Biochemist: The target is a response regulator receiver protein from Geobacteraceae, and the starting design is an 86-residue minibinder.

Target: MRSLIVDDDDIGRLMLATFLEDFGPCDQAENGQQALDLIDAATAEGNSYNLICLDIVMPVMDGTTTLRGIRERDQKQGGRTKVFMISACSSPEDIQDAFFEGDCDDYVVKPFQREAVSQMLQRHKLI

Starting binder: ESYLENFLRRFRRYLRRKGIENPSDDELFRLSRAFQLFMRARYGPPEPEFFSPDMTPSNFYDRENIAKEYGIDEDMTEEEFMKALQ

What is the site like?

Structural biologist: A helical stretch of the target presents Pro92, Ile95, Phe99 and Phe100 among the acidic Asp97, Glu101, Asp103 and Asp106, with Lys82 and Arg123 adding positive charge. Every structure and outcome here is computed, with nothing measured at the bench.

Biochemist: Does Lys18Arg + Phe35Leu in the binder weaken or strengthen binding?

Structural biologist: It weakens predicted binding greatly. Lys18 forms a salt bridge with the target's Asp103, which arginine only grazes. Leu35 still rests against the target's Phe100, though with a smaller side chain. Either replacement could be responsible, and the starting design remains the incumbent, our best so far.

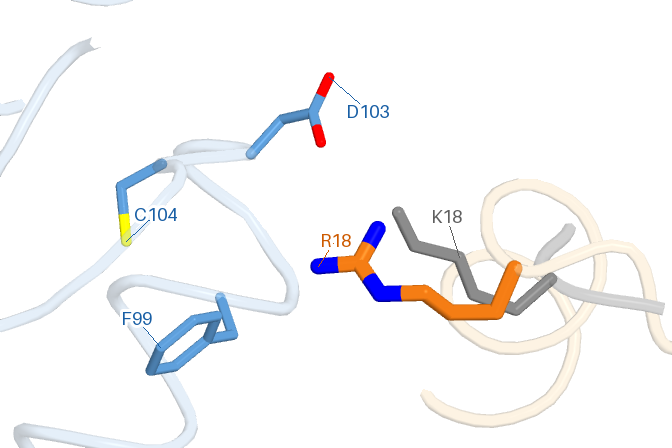
Lys18Arg in overlaid binders, with the old side chain gray, the new one orange, and target Phe99, Asp103 and Cys104 blue. Throughout, dashed lines are the polar contacts of just the one model drawn; a bond that most other predictions lack is treated as absent in the text.

Biochemist: In which direction does Phe11Tyr + Arg42Tyr push binding?

Structural biologist: Downward, in the prediction, and the binder sits differently. Tyr11 keeps the contact with target Phe100, but position 42 trades a salt bridge to target Asp106 for contact with target Pro92. That charge pair may help orient the binder.

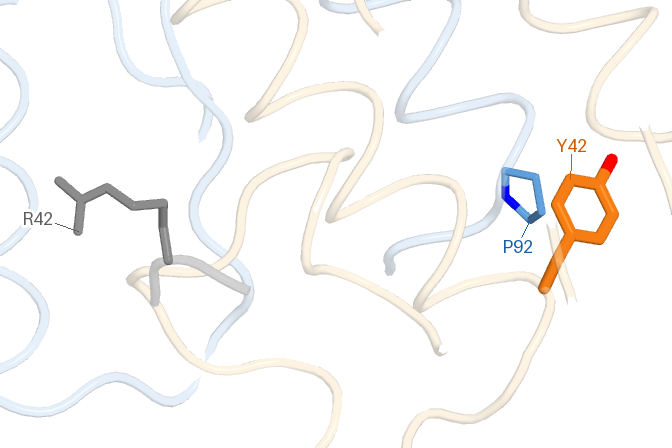
Arg42Tyr in overlaid binders, with target Pro92.

Biochemist: Would Arg17Phe + Glu79Leu be a stronger or weaker candidate?

Structural biologist: Much weaker, as modelled. Arg17 hydrogen-bonds to the target backbone at Phe99 and Phe100 and pairs with its Asp103; phenylalanine merely lies against that aspartate. Leu79 gives up the salt bridge to target Lys82. Contacts from the binder's second helix also disappear, and a new bridge from its Glu74 to target Arg123 apparently cannot compensate.

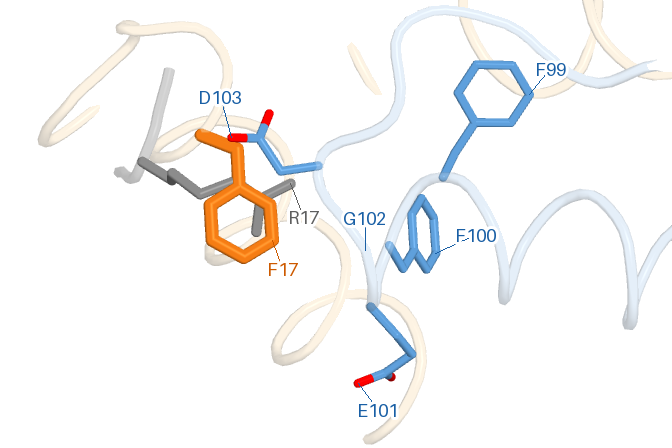
Arg17Phe beside target residues Phe99 through Asp103.

Biochemist: Does Arg17Asp + Glu79Asp make it bind better?

Structural biologist: No, it is predicted to bind far worse. Neither aspartate holds a steady contact, and binder Asp75 loses its bridge to target Arg123. Plausibly Asp17 is repelled by target Asp103, while Asp79 is too short to reach target Lys82.

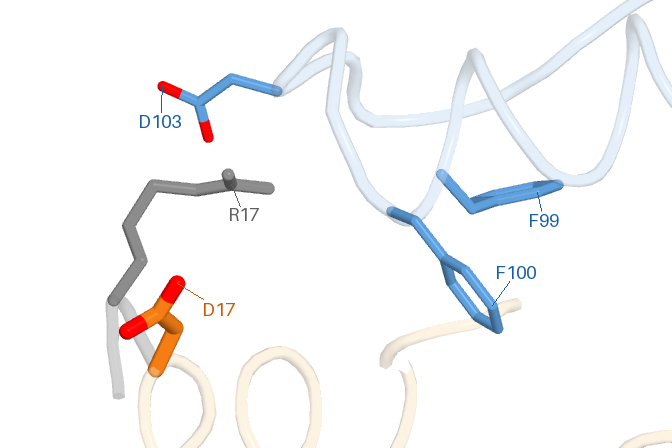
Arg17Asp with target Phe99, Phe100 and Asp103.

Biochemist: Is Ala67Lys tolerated without loss of affinity?

Structural biologist: Yes, with predicted affinity about unchanged. Neither side chain engages the target from this spot in the third helix. Target Arg123 switches partners from binder Asp75 to Asp73 and Glu80, without evident benefit, so the incumbent stays.

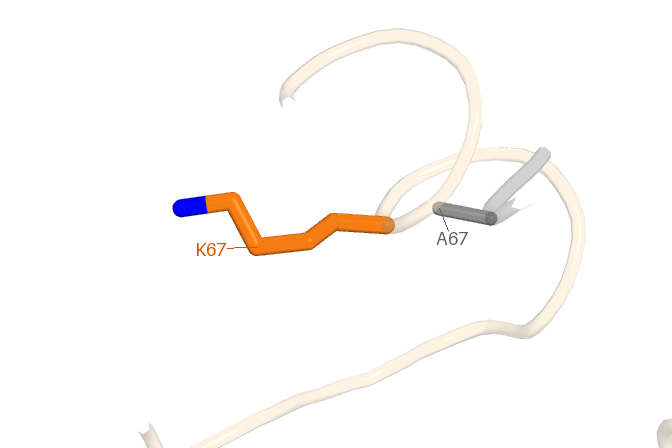
Ala67Lys, with no target residue close enough to draw.

Biochemist: Does Tyr14Ile + Asp75Tyr weaken or strengthen binding?

Structural biologist: It sharply weakens computed binding. In the incumbent, Tyr14 lies against target Phe99 and Phe100, and Asp75 pairs with target Arg123. This candidate cannot be placed reliably, so blaming the loss of either interaction is an inference.

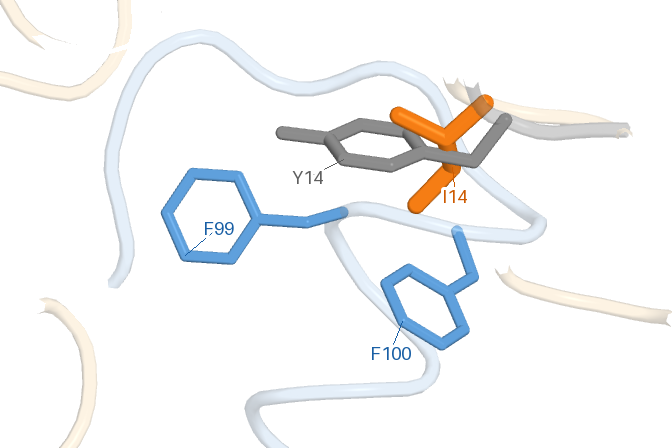
Tyr14Ile overlaid on the earlier pose, with target Phe99 and Phe100.

Biochemist: Which way does Tyr3Arg push binding?

Structural biologist: Nowhere; predicted binding stays about level. Tyr3 only brushes target Glu93, and arginine forms no lasting contact despite its complementary charge. It is not kept.

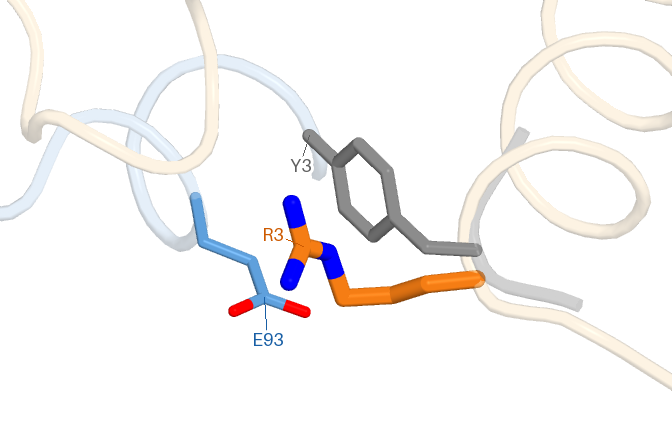
Tyr3Arg with target Glu93.

Biochemist: Would Thr56Leu make a stronger or weaker candidate?

Structural biologist: Neither; it is modelled as roughly equivalent. This loop position has no steady target contact before or after, so the extra hydrophobic surface presumably goes unused. The incumbent stands.

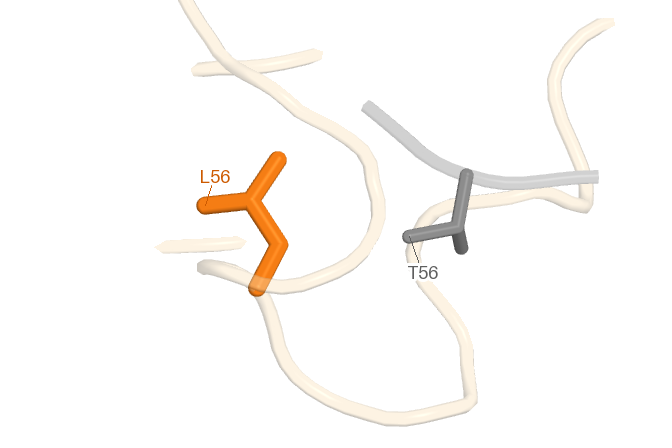
Thr56Leu in overlaid binders, with no target residue close enough to draw.

Biochemist: Does Tyr43Arg + Asp75Pro improve binding?

Structural biologist: No, expected binding is far worse, with no dependable placement. Tyr43 nestles against target Ile95, Phe99 and Tyr107, and hydrogen-bonds to the target's Asp106 and Tyr107 backbone. Arginine probably cannot reproduce that combination, although proline also removes the charge that pairs with target Arg123.

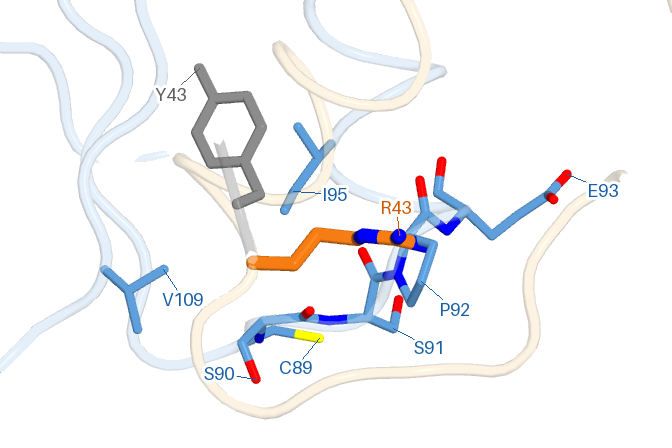
Tyr43Arg overlaid on the earlier pose, with target residues including Ser90, Pro92 and Ile95.

Biochemist: Is Thr77Glu tolerated without loss of affinity?

Structural biologist: No, predicted affinity falls steeply. The binder's loop residue Thr77 sits against target Arg123 and His124. An acid might seem suitable there, yet the candidate has no trustworthy docking arrangement. Perhaps the spot needs a compact, uncharged side chain.

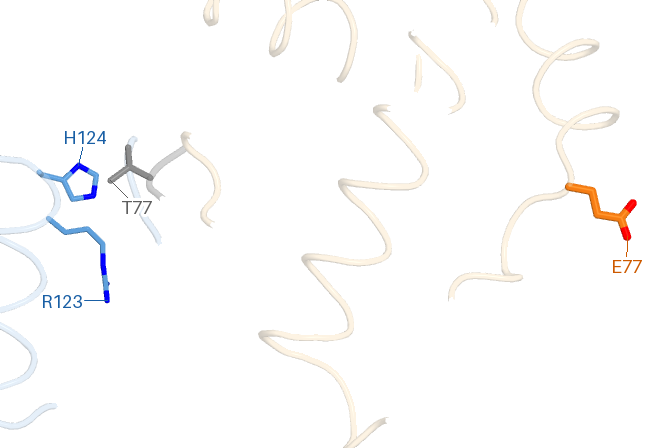
Thr77Glu overlaid on the earlier pose, with target Arg123 and His124.

Biochemist: Does Tyr3Glu + Phe60Glu weaken or strengthen binding?

Structural biologist: It strengthens predicted binding, and this candidate becomes the incumbent. Tyr3's glancing contact with target Glu93 disappears, and position 60 in the third helix engages the target neither before nor after. The contacts do not explain the gain.

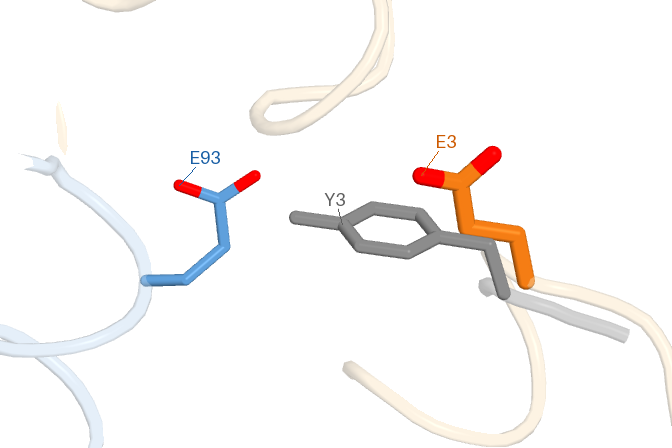
Tyr3Glu with target Glu93.

Biochemist: From that incumbent, where does Tyr14Arg + Glu80Arg push binding?

Structural biologist: Far downward, as computed, leaving the binder's placement uncertain. The candidate removes the ring that meets target Phe99 and Phe100, and reverses the charge of Glu80, which now pairs with target Arg123. Either could hurt, and neither is kept.

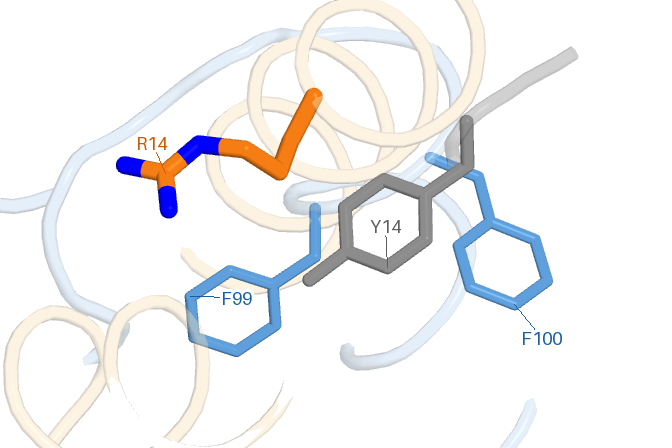
Tyr14Arg overlaid on the earlier pose, with target Phe99 and Phe100.

Biochemist: Would Pro45Val be a stronger or weaker candidate?

Structural biologist: Stronger, by prediction, and it is carried forward. Pro45 has no steady target contact, whereas valine reaches from this loop to target Pro92. Binder Phe50 and Phe51 leave that proline, and Tyr43 loses its hydrogen bond to the target backbone. The new hydrophobic fit, or a freer loop, may outweigh those losses.

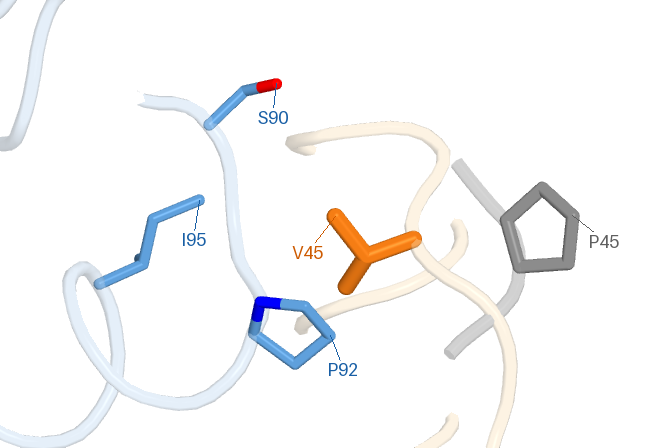
Pro45Val with target Ser90, Pro92 and Ile95.

Biochemist: Does Phe38Trp + Met82Ile make it bind better?

Structural biologist: Yes, modelled binding goes up, and both join the incumbent. Unlike Phe38, the larger tryptophan reaches target Phe99 from the second helix. Position 82 makes no steady contact either way, and binder Glu78 now approaches the like-charged target Asp105. Added aromatic packing is a plausible explanation, but neither replacement is tested alone.

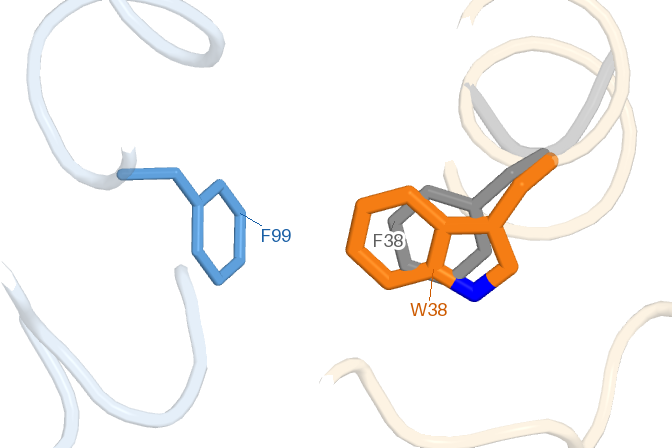
Phe38Trp with target Phe99.

Biochemist: Is Phe35Tyr + Met39Arg tolerated without loss of affinity?

Structural biologist: No, predicted affinity drops, so the incumbent stays. Tyr35 still meets target Phe100. Met39 fits against target Pro92, Ile95 and Gln96; arginine keeps the Ile95 contact and hydrogen-bonds to Gln96 and the Pro92 backbone. Salt bridges around target Arg123 also rearrange. Burying more polar groups may cost more than the new bonds repay.

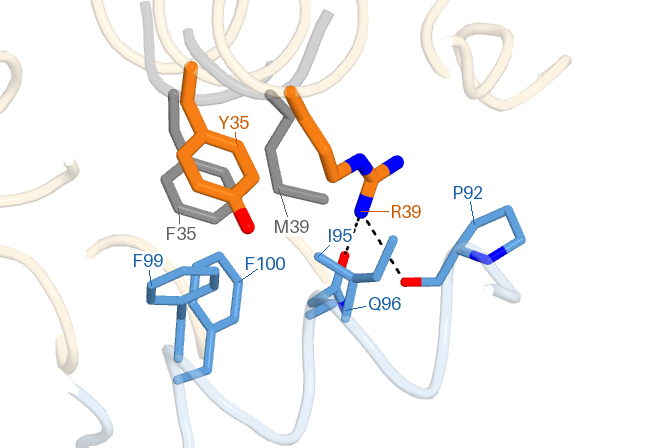
Phe35Tyr + Met39Arg with target Pro92, Ile95, Gln96, Phe99 and Phe100.

Biochemist: Does Arg10Lys + Asp75Glu weaken or strengthen binding?

Structural biologist: Neither; computed binding is about steady, and the pair is not kept. Lys10 still touches target Phe100 but lacks arginine's bridges to target Asp97 and Glu101, suggesting those are dispensable here. Glu75 preserves the pairing with target Arg123.

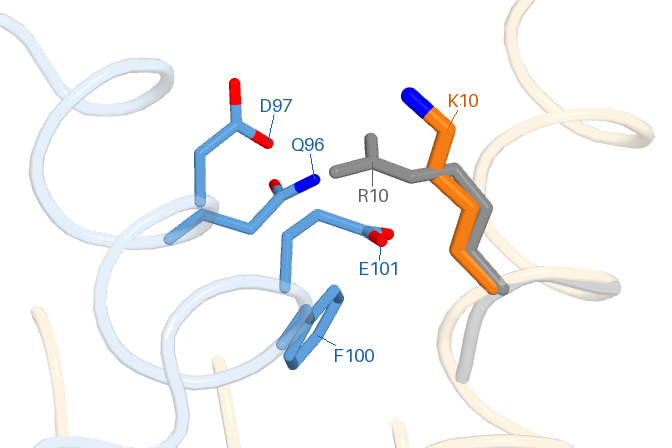
Arg10Lys with target Gln96, Asp97, Phe100 and Glu101.

Biochemist: In which direction does Arg17Lys + Gln36Asn push binding?

Structural biologist: Steeply downward, in the prediction. Lys17 keeps the hydrogen bond to the target's Phe100 backbone but loses its Phe99 and Asp103 contacts, and binder Lys18 also lets go of Asp103. Asn36 loses only a faint touch on target Gln96. Arginine's branched head probably matters beyond its charge, though this pair does not isolate it.

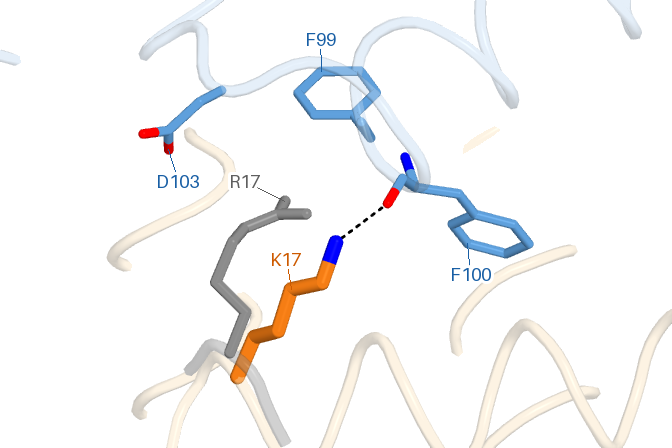
Arg17Lys with target Phe99, Phe100 and Asp103.

Biochemist: Which design is best overall?

Structural biologist: The one carrying Tyr3Glu + Phe38Trp + Pro45Val + Phe60Glu + Met82Ile. It is predicted to bind far better than the start, with a confidently modelled interface.

Its sequence: ESELENFLRRFRRYLRRKGIENPSDDELFRLSRAFQLWMRARYGVPEPEFFSPDMTPSNEYDRENIAKEYGIDEDMTEEEFIKALQ

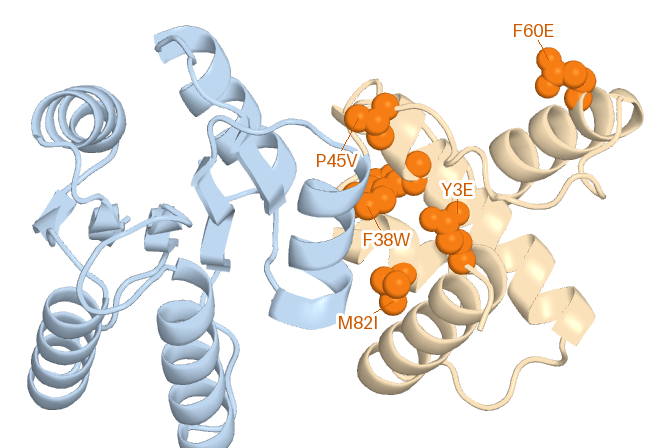
The final complex, with the target pale blue, the binder pale orange, and side chains that differ from the start as orange spheres.

Biochemist: What does this target want from a binder?

Structural biologist: The predictions favor aromatic cover for target Phe99 and Phe100, supplied by binder Phe7, Phe11, Tyr14, Phe35, Trp38 and Tyr43, with the nonpolar Met39 and Val45 against target Pro92. Around that core, they favor binder Arg17 for the target backbone and Asp103, Arg42 for target Asp106, a compact Thr77, and acids at 75 and 79 for target Arg123 and Lys82.

They disfavor glutamate at binder position 77. They also argue against replacing Arg17, removing the rings at 14 or 43, or making 35 and 39 more polar, though those warnings all rest on paired replacements.